Substitutions in a helical minibinder against a DUF4242 protein

The target was a DUF4242 domain-containing protein from Burkholderiales, or possibly one domain of it: MAQQRFVIEREIPGASQMSAEQLRDASRKSNAVLKSMGTDIQWVQSYVAGDKIYCVYNATSESLIREHAQKSGFPANRITPVAAMLDPTTAFNSK

The starting design was a 71-residue minibinder: SDEEEERNLRRSRRDLKRNLRLAQRALRELQASGGASDEEIEEAKELVQYFKQYIRSLEEQLRRVRERRQQ

This is the structural model for those sequences.
């Protein structure tokens, strides 16, 4: 099954002021839900910035991302498919 | 297409392998600290096994896509 990459914007007032303990608890909740959902969804990495958490996921469908959010109790205010990933080496791609 | 599917699977496998390495490191650090509870250690072990199972599933999918492309 083909997986797509998504960026999820989660609006969480005070996100950048969450304590290390709060971030650990949120991460443990996310891991527990993902374990229950099988291998069609993968949490890649997240960034806490301002009043948002920007999450990067690979999944076979957007609906799995919404299911994870619902089960975790986290917002998924905007889910955007990733068209491309760039890094400094992209300048040297031959194809 | 099968080419696009293979490319996406390789990307997902790379992400999983990175996170497996991070989970394995976290487990080793918890075990070495002496302060981690049995529950924390077991949870970290479960996370490692989750990534390993996911990688095995992805590698099987990759094998099947590559076989289709050879036909």
């Amino acid at each position: 099954m083909a997986q797509q990459r998504f960026v999820i914007e989660r609006e969480i007032p005070g996100a950048s002021q969450m304590s290390a303990e709060q971030l650990r608890d949120a991460s443990r909740k996310s891991n527990a839900v993902l374990k229950s959902m099988g291998t069609d969804i993968q949490w890649v990495q997240s960034y806490v910035a301002g009043d948002k958490i920007y999450c990067v996921y690979n999944a076979t469908s957007e609906s799995l991302i919404r299911e994870h959010a619902q089960k975790s109790g986290f917002p998924a205010n905007r889910i955007t498919p990733v068209a491309a990933m760039l890094d400094p080496t992209t300048a040297f791609n031959s194809k | 297409s099968d080419e696009e599917e293979e490319r996406n699977l390789r990307r997902s496998r790379r992400d999983l392998k990175r996170n497996l390495r991070l989970a394995q490191r976290a487990l080793r650090e918890l075990q070495a600290s002496g302060g981690a509870s049995d529950e924390e250690i077991e949870e970290a072990k479960e996370l490692v096994q989750y990534f390993k199972q996911y990688i095995r599933s992805l590698e099987e999918q990759l094998r099947r896509v590559r076989e289709r492309r050879q036909q």

The binder set two helices against the target. Helix 1 lay along strand residues Q42 to V44, R5 and N58, and reached the N-terminal loop. Helix 2 faced the target helix bearing R28, N31, L34 and K35, and the loop around T39. All structures and binding outcomes here came from computation, and none was measured. Each candidate was built on and compared with the template, the best design up to that point.

The first candidate carried E43->Q in helix 2, where the glutamate packed against target R28 and formed a salt bridge with it. Predicted affinity fell. The glutamine only grazed R28, and binder E5 also lost contact with target A2. Since glutamine is similar in size but neutral, the missing charge was the likely cause.

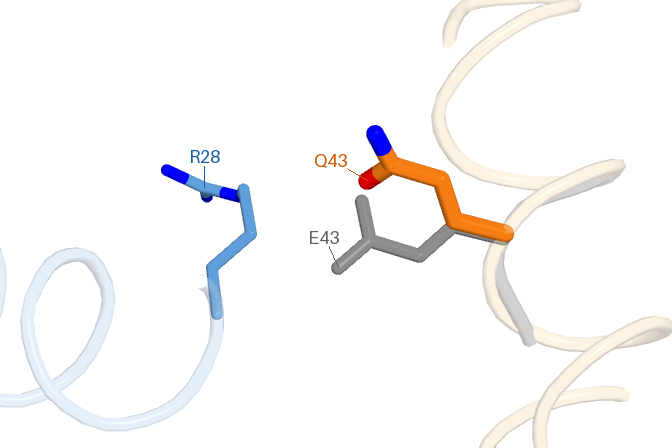
E43->Q beside target R28, with the old side chain gray, the new one orange and target residues blue. Only one of the repeated predictions is pictured each time, with dashes for its possible hydrogen bonds; the discussion ignores those that don't recur across predictions.

E5->T changed a helix 1 residue that rested against target A2. The candidate ranked about level with the template and was not kept. Threonine made the same contact, which suggested that this edge of the interface did not need glutamate's length or charge.

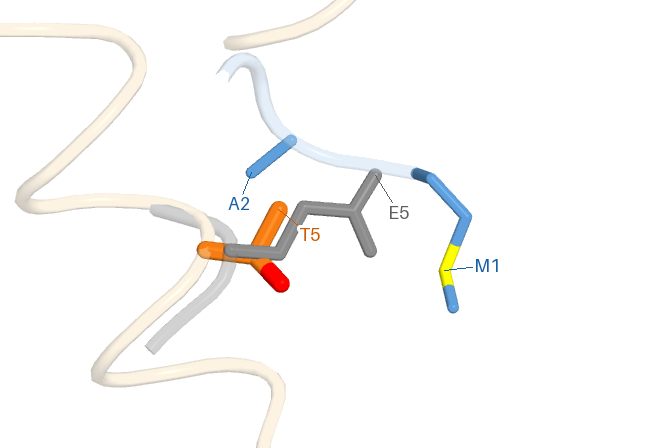
E5->T with target M1 and A2.

D15->H replaced a helix 1 aspartate that formed a salt bridge with target R5, hydrogen-bonded to N58 and packed on V44. The modelled interaction became far weaker. No reliable bound arrangement emerged, so the new contacts could not be read. A bulkier, mostly neutral ring was probably a poor substitute for a compact carboxylate serving both R5 and N58.

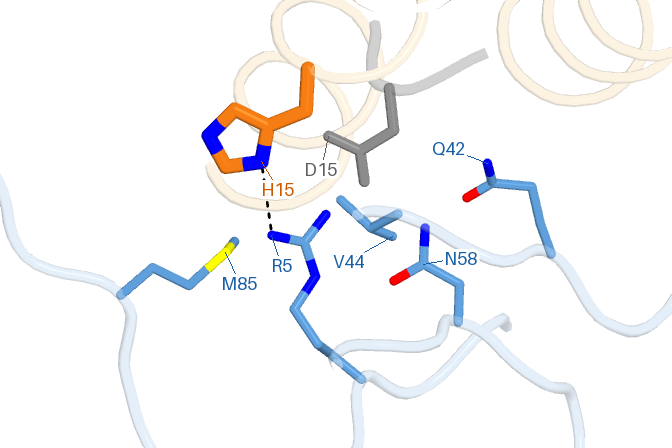
D15->H among target R5, Q42, V44, N58 and M85.

One helical turn along, N19->S altered an asparagine that hydrogen-bonded to the backbone of target W43 and V44. This candidate ranked lower. Serine merely brushed Q42 and W43. An asparagine amide can both donate and accept hydrogen bonds along an exposed strand, and serine was presumably too short to reach.

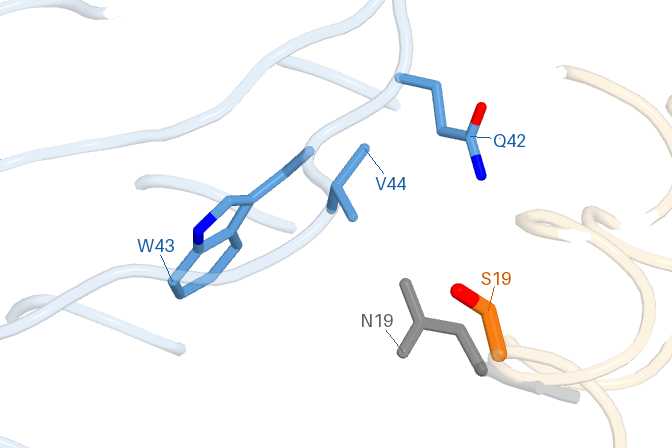
N19->S near target Q42, W43 and V44.

Q61->K lay in helix 2, where the glutamine had only fleeting contact with target M1. Predicted affinity rose, and the candidate became the template. The lysine formed a salt bridge with target D40. Its long, positive side chain apparently put a nearly idle position to use against an acidic loop residue.

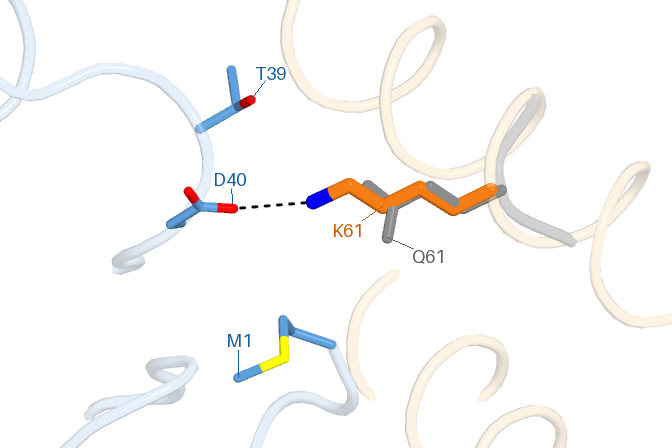
Q61->K with target M1, T39 and D40.

E42->Q neutralized a binder glutamate in helix 2 that had no lasting contact with the target. Predicted affinity was essentially unchanged, and the template stayed. The glutamine found no partner either, so charge seemed to matter little here.

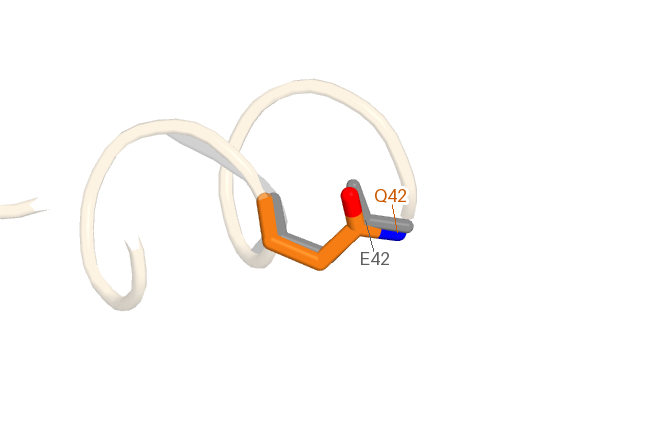
E42->Q, with no target residue close enough to be drawn.

L16->M exchanged a helix 1 leucine that packed against target Q42. The modelled interaction got weaker, so leucine remained. Methionine, which is unbranched and more flexible, packed against the same residue, and the contacts did not explain the decline.

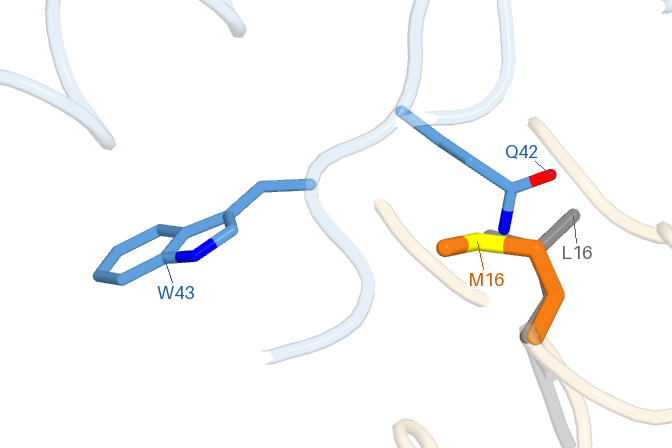
L16->M beside target Q42 and W43.

Y54->V replaced a well-connected tyrosine in helix 2. It hydrogen-bonded to target Q3 and to the backbone of T39 and I41, and packed on T39, I41 and Q42. The candidate ranked higher and became the template, now carrying Y54->V + Q61->K. Valine retained only the packing on T39 and Q42, but binder L47, Q53 and L58 gained contacts with target N31, T39 and Q3, respectively. Binder R11 also no longer sat close to the like-charged target R5. The smaller side chain may have let the helix settle more snugly, outweighing the lost hydrogen bonds.

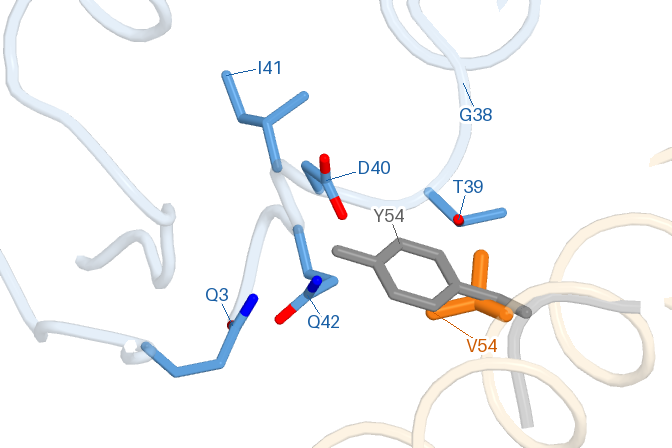
Y54->V with target Q3, G38, T39, D40, I41 and Q42.

Y50->M changed the tyrosine a turn earlier, which lay against L34 and K35 of the target helix. Predicted affinity was lower. Methionine touched both residues too, although the hydrogen bond from binder S12 to target Q3 disappeared. A broad, rigid ring may have covered this surface and steadied the binder better than a flexible chain.

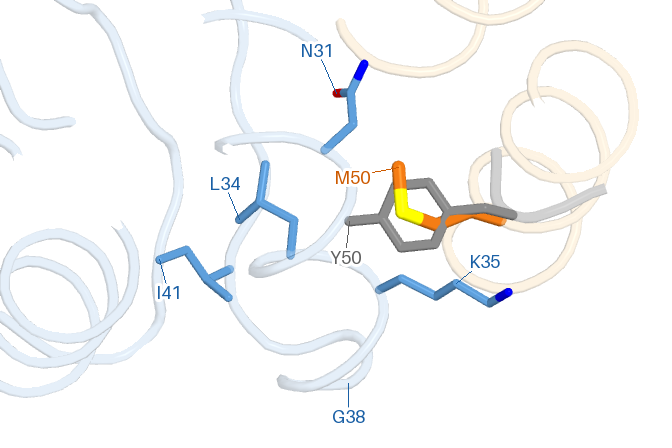
Y50->M with target N31, L34, K35, G38 and I41.

Q53->N shortened a helix 2 glutamine that packed on target T39 in the template. The result ranked lower. Asparagine offered the same amide group with one methylene fewer and scarcely reached T39, so length was probably what counted.

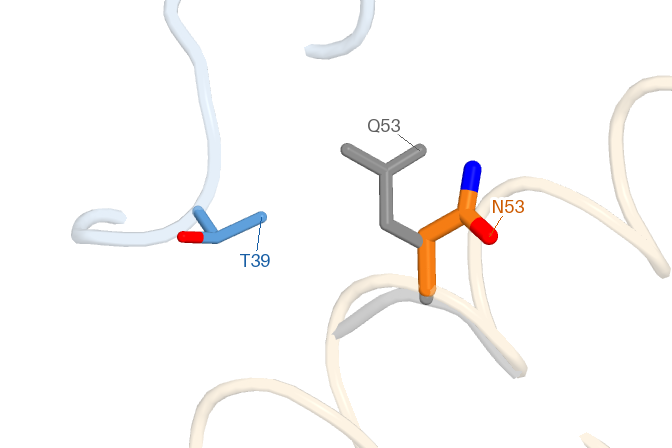
Q53->N beside target T39.

E43->Q was then tried on the current template, where the glutamate still packed on target R28 and paired with its charge. Predicted affinity fell, as it had before. Glutamine again made only glancing contact with R28. This time nothing was lost elsewhere, which strengthened the case that the charge pair itself mattered.

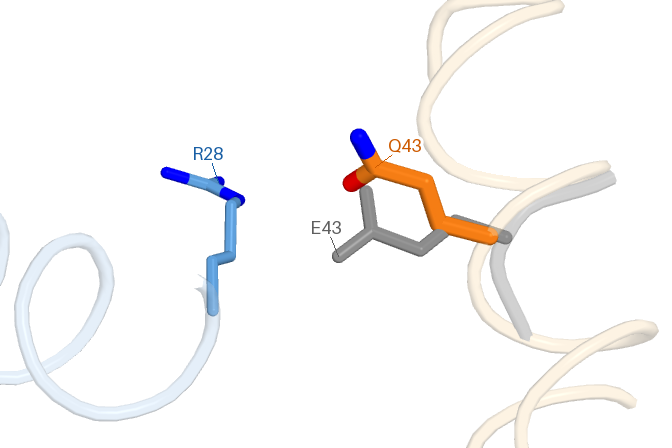
E43->Q next to target R28.

R18->G removed a helix 1 side chain that just skimmed target Q45. The ranking hardly moved, and the arginine was retained. Glycine made no steady contact, so the arginine had evidently added little. Glycine tends to destabilize helices, however, and a similar ranking did not establish that folding would be unaffected.

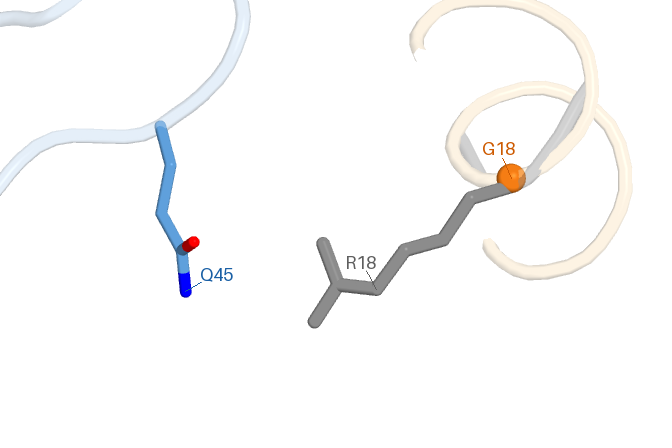
R18->G near target Q45.

L47->F put an aromatic ring in place of the helix 2 leucine that packed on target N31. Predicted affinity fell sharply, and the substitution was discarded. Phenylalanine still touched N31, while binder Y50 gained hydrogen bonds to the backbone of target L34 and G38. The contacts alone did not account for so large a drop. Possibly the ring was too bulky and shifted the way the helix sat.

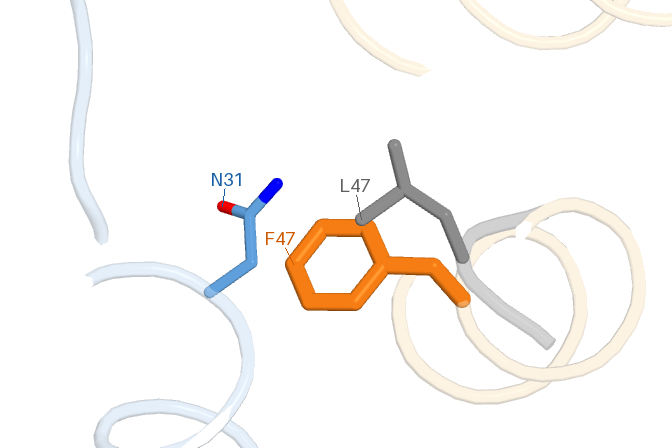
L47->F beside target N31.

L16->Q placed a polar side chain where the leucine leaned on target Q42. The modelled interaction was about as strong as before, and the template was kept. Glutamine preserved the packing and added a hydrogen bond to the backbone of target W43. That bond may only have offset the cost of moving an amide away from water.

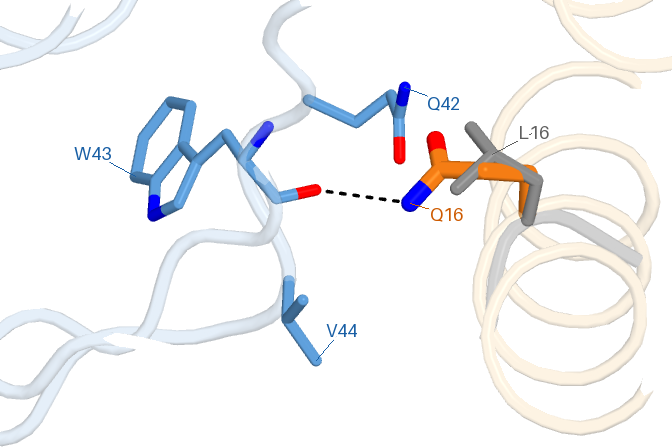
L16->Q with target Q42, W43 and V44.

L16->M + E46->D changed both helices at once. The leucine packed on target Q42, and the glutamate formed a salt bridge with target K35. Predicted affinity was higher, and both substitutions entered the template. Methionine now touched V44 as well as Q42, and the shorter aspartate kept the bridge to K35, although binder R11 was again close to target R5. Neither substitution could take the credit. L16->M alone had ranked lower before Y54->V was present, and E46->D was never tested alone. The gain could have come from the aspartate, from methionine fitting the altered template, or from the combination.

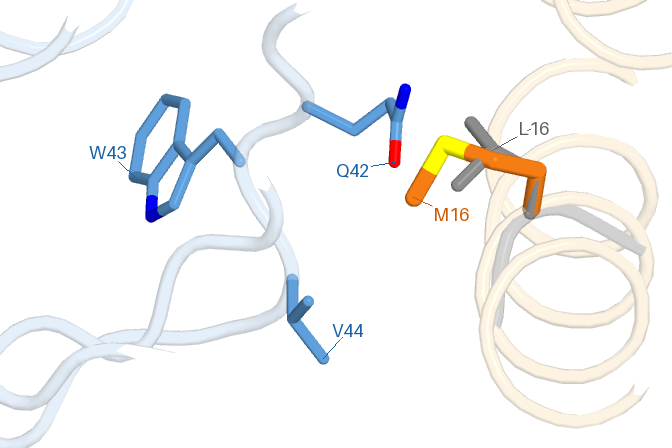
L16->M, one of the paired substitutions, with target Q42, W43 and V44.

S57->A removed the hydroxyl from a helix 2 serine that hydrogen-bonded to target T39 and packed against it. Predicted affinity held roughly steady, and serine stayed. Alanine kept the packing without the hydrogen bond. Elsewhere, binder E5 regained contact with target A2, while M16 lost V44 and D46 lost its bridge to K35. The hydroxyl seemed dispensable, though these shifts blurred the comparison.

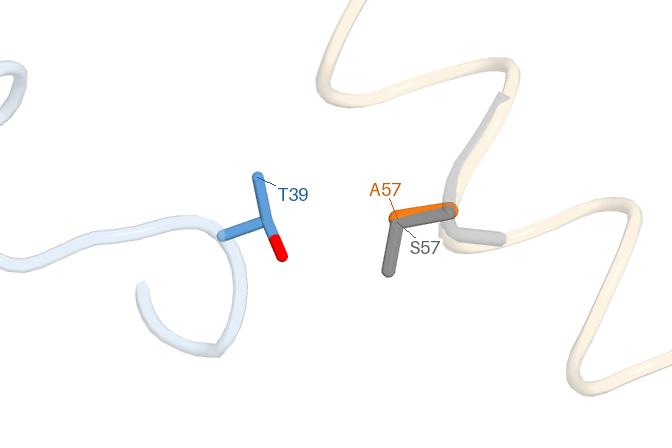
S57->A beside target T39.

The best design overall carried L16->M + E46->D + Y54->V + Q61->K. It ranked far higher than the starting design and had a confidently predicted interface.

Its sequence was: SDEEEERNLRRSRRDMKRNLRLAQRALRELQASGGASDEEIEEAKDLVQYFKQVIRSLEEKLRRVRERRQQ

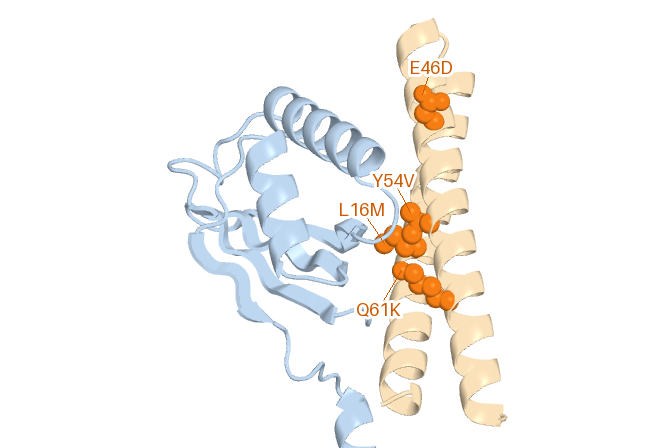
The whole final complex, with the target pale blue, the binder pale orange and side chains that differ from the start shown as orange spheres.

On helix 1, the predictions favored short polar side chains matched to the target's strands: aspartate at binder position 15 for R5 and N58, and asparagine at 19 for the backbone of W43 and V44. Binder N8, L9 and S12 contacted target Q3, and R11 packed on R5 and M85, but these were never varied. Position 16 accepted leucine or glutamine against target Q42, whereas methionine was favored only in a later template alongside D46.

On helix 2, the predictions favored complementary charges toward both ends, with glutamate at 43 for target R28 and lysine at 61 for target D40. An acid at 46 faced target K35, although its necessity was not tested directly. Between those ends, fit appeared to matter most: leucine at 47 against N31, tyrosine at 50 over L34 and K35, glutamine at 53 to reach T39, and a small valine at 54 against T39 and Q42.

The substitutions to avoid, by these predictions, were rings at 15 or 47, shorter side chains at 19 or 53, loss of the charge at 43 and methionine at 50. Binder positions 5, 18, 42 and 57 tolerated the changes tried. Extra hydrogen bonds did not by themselves signal higher predicted affinity, and the target seemed to favor side chains whose size and charge let both helices sit well together.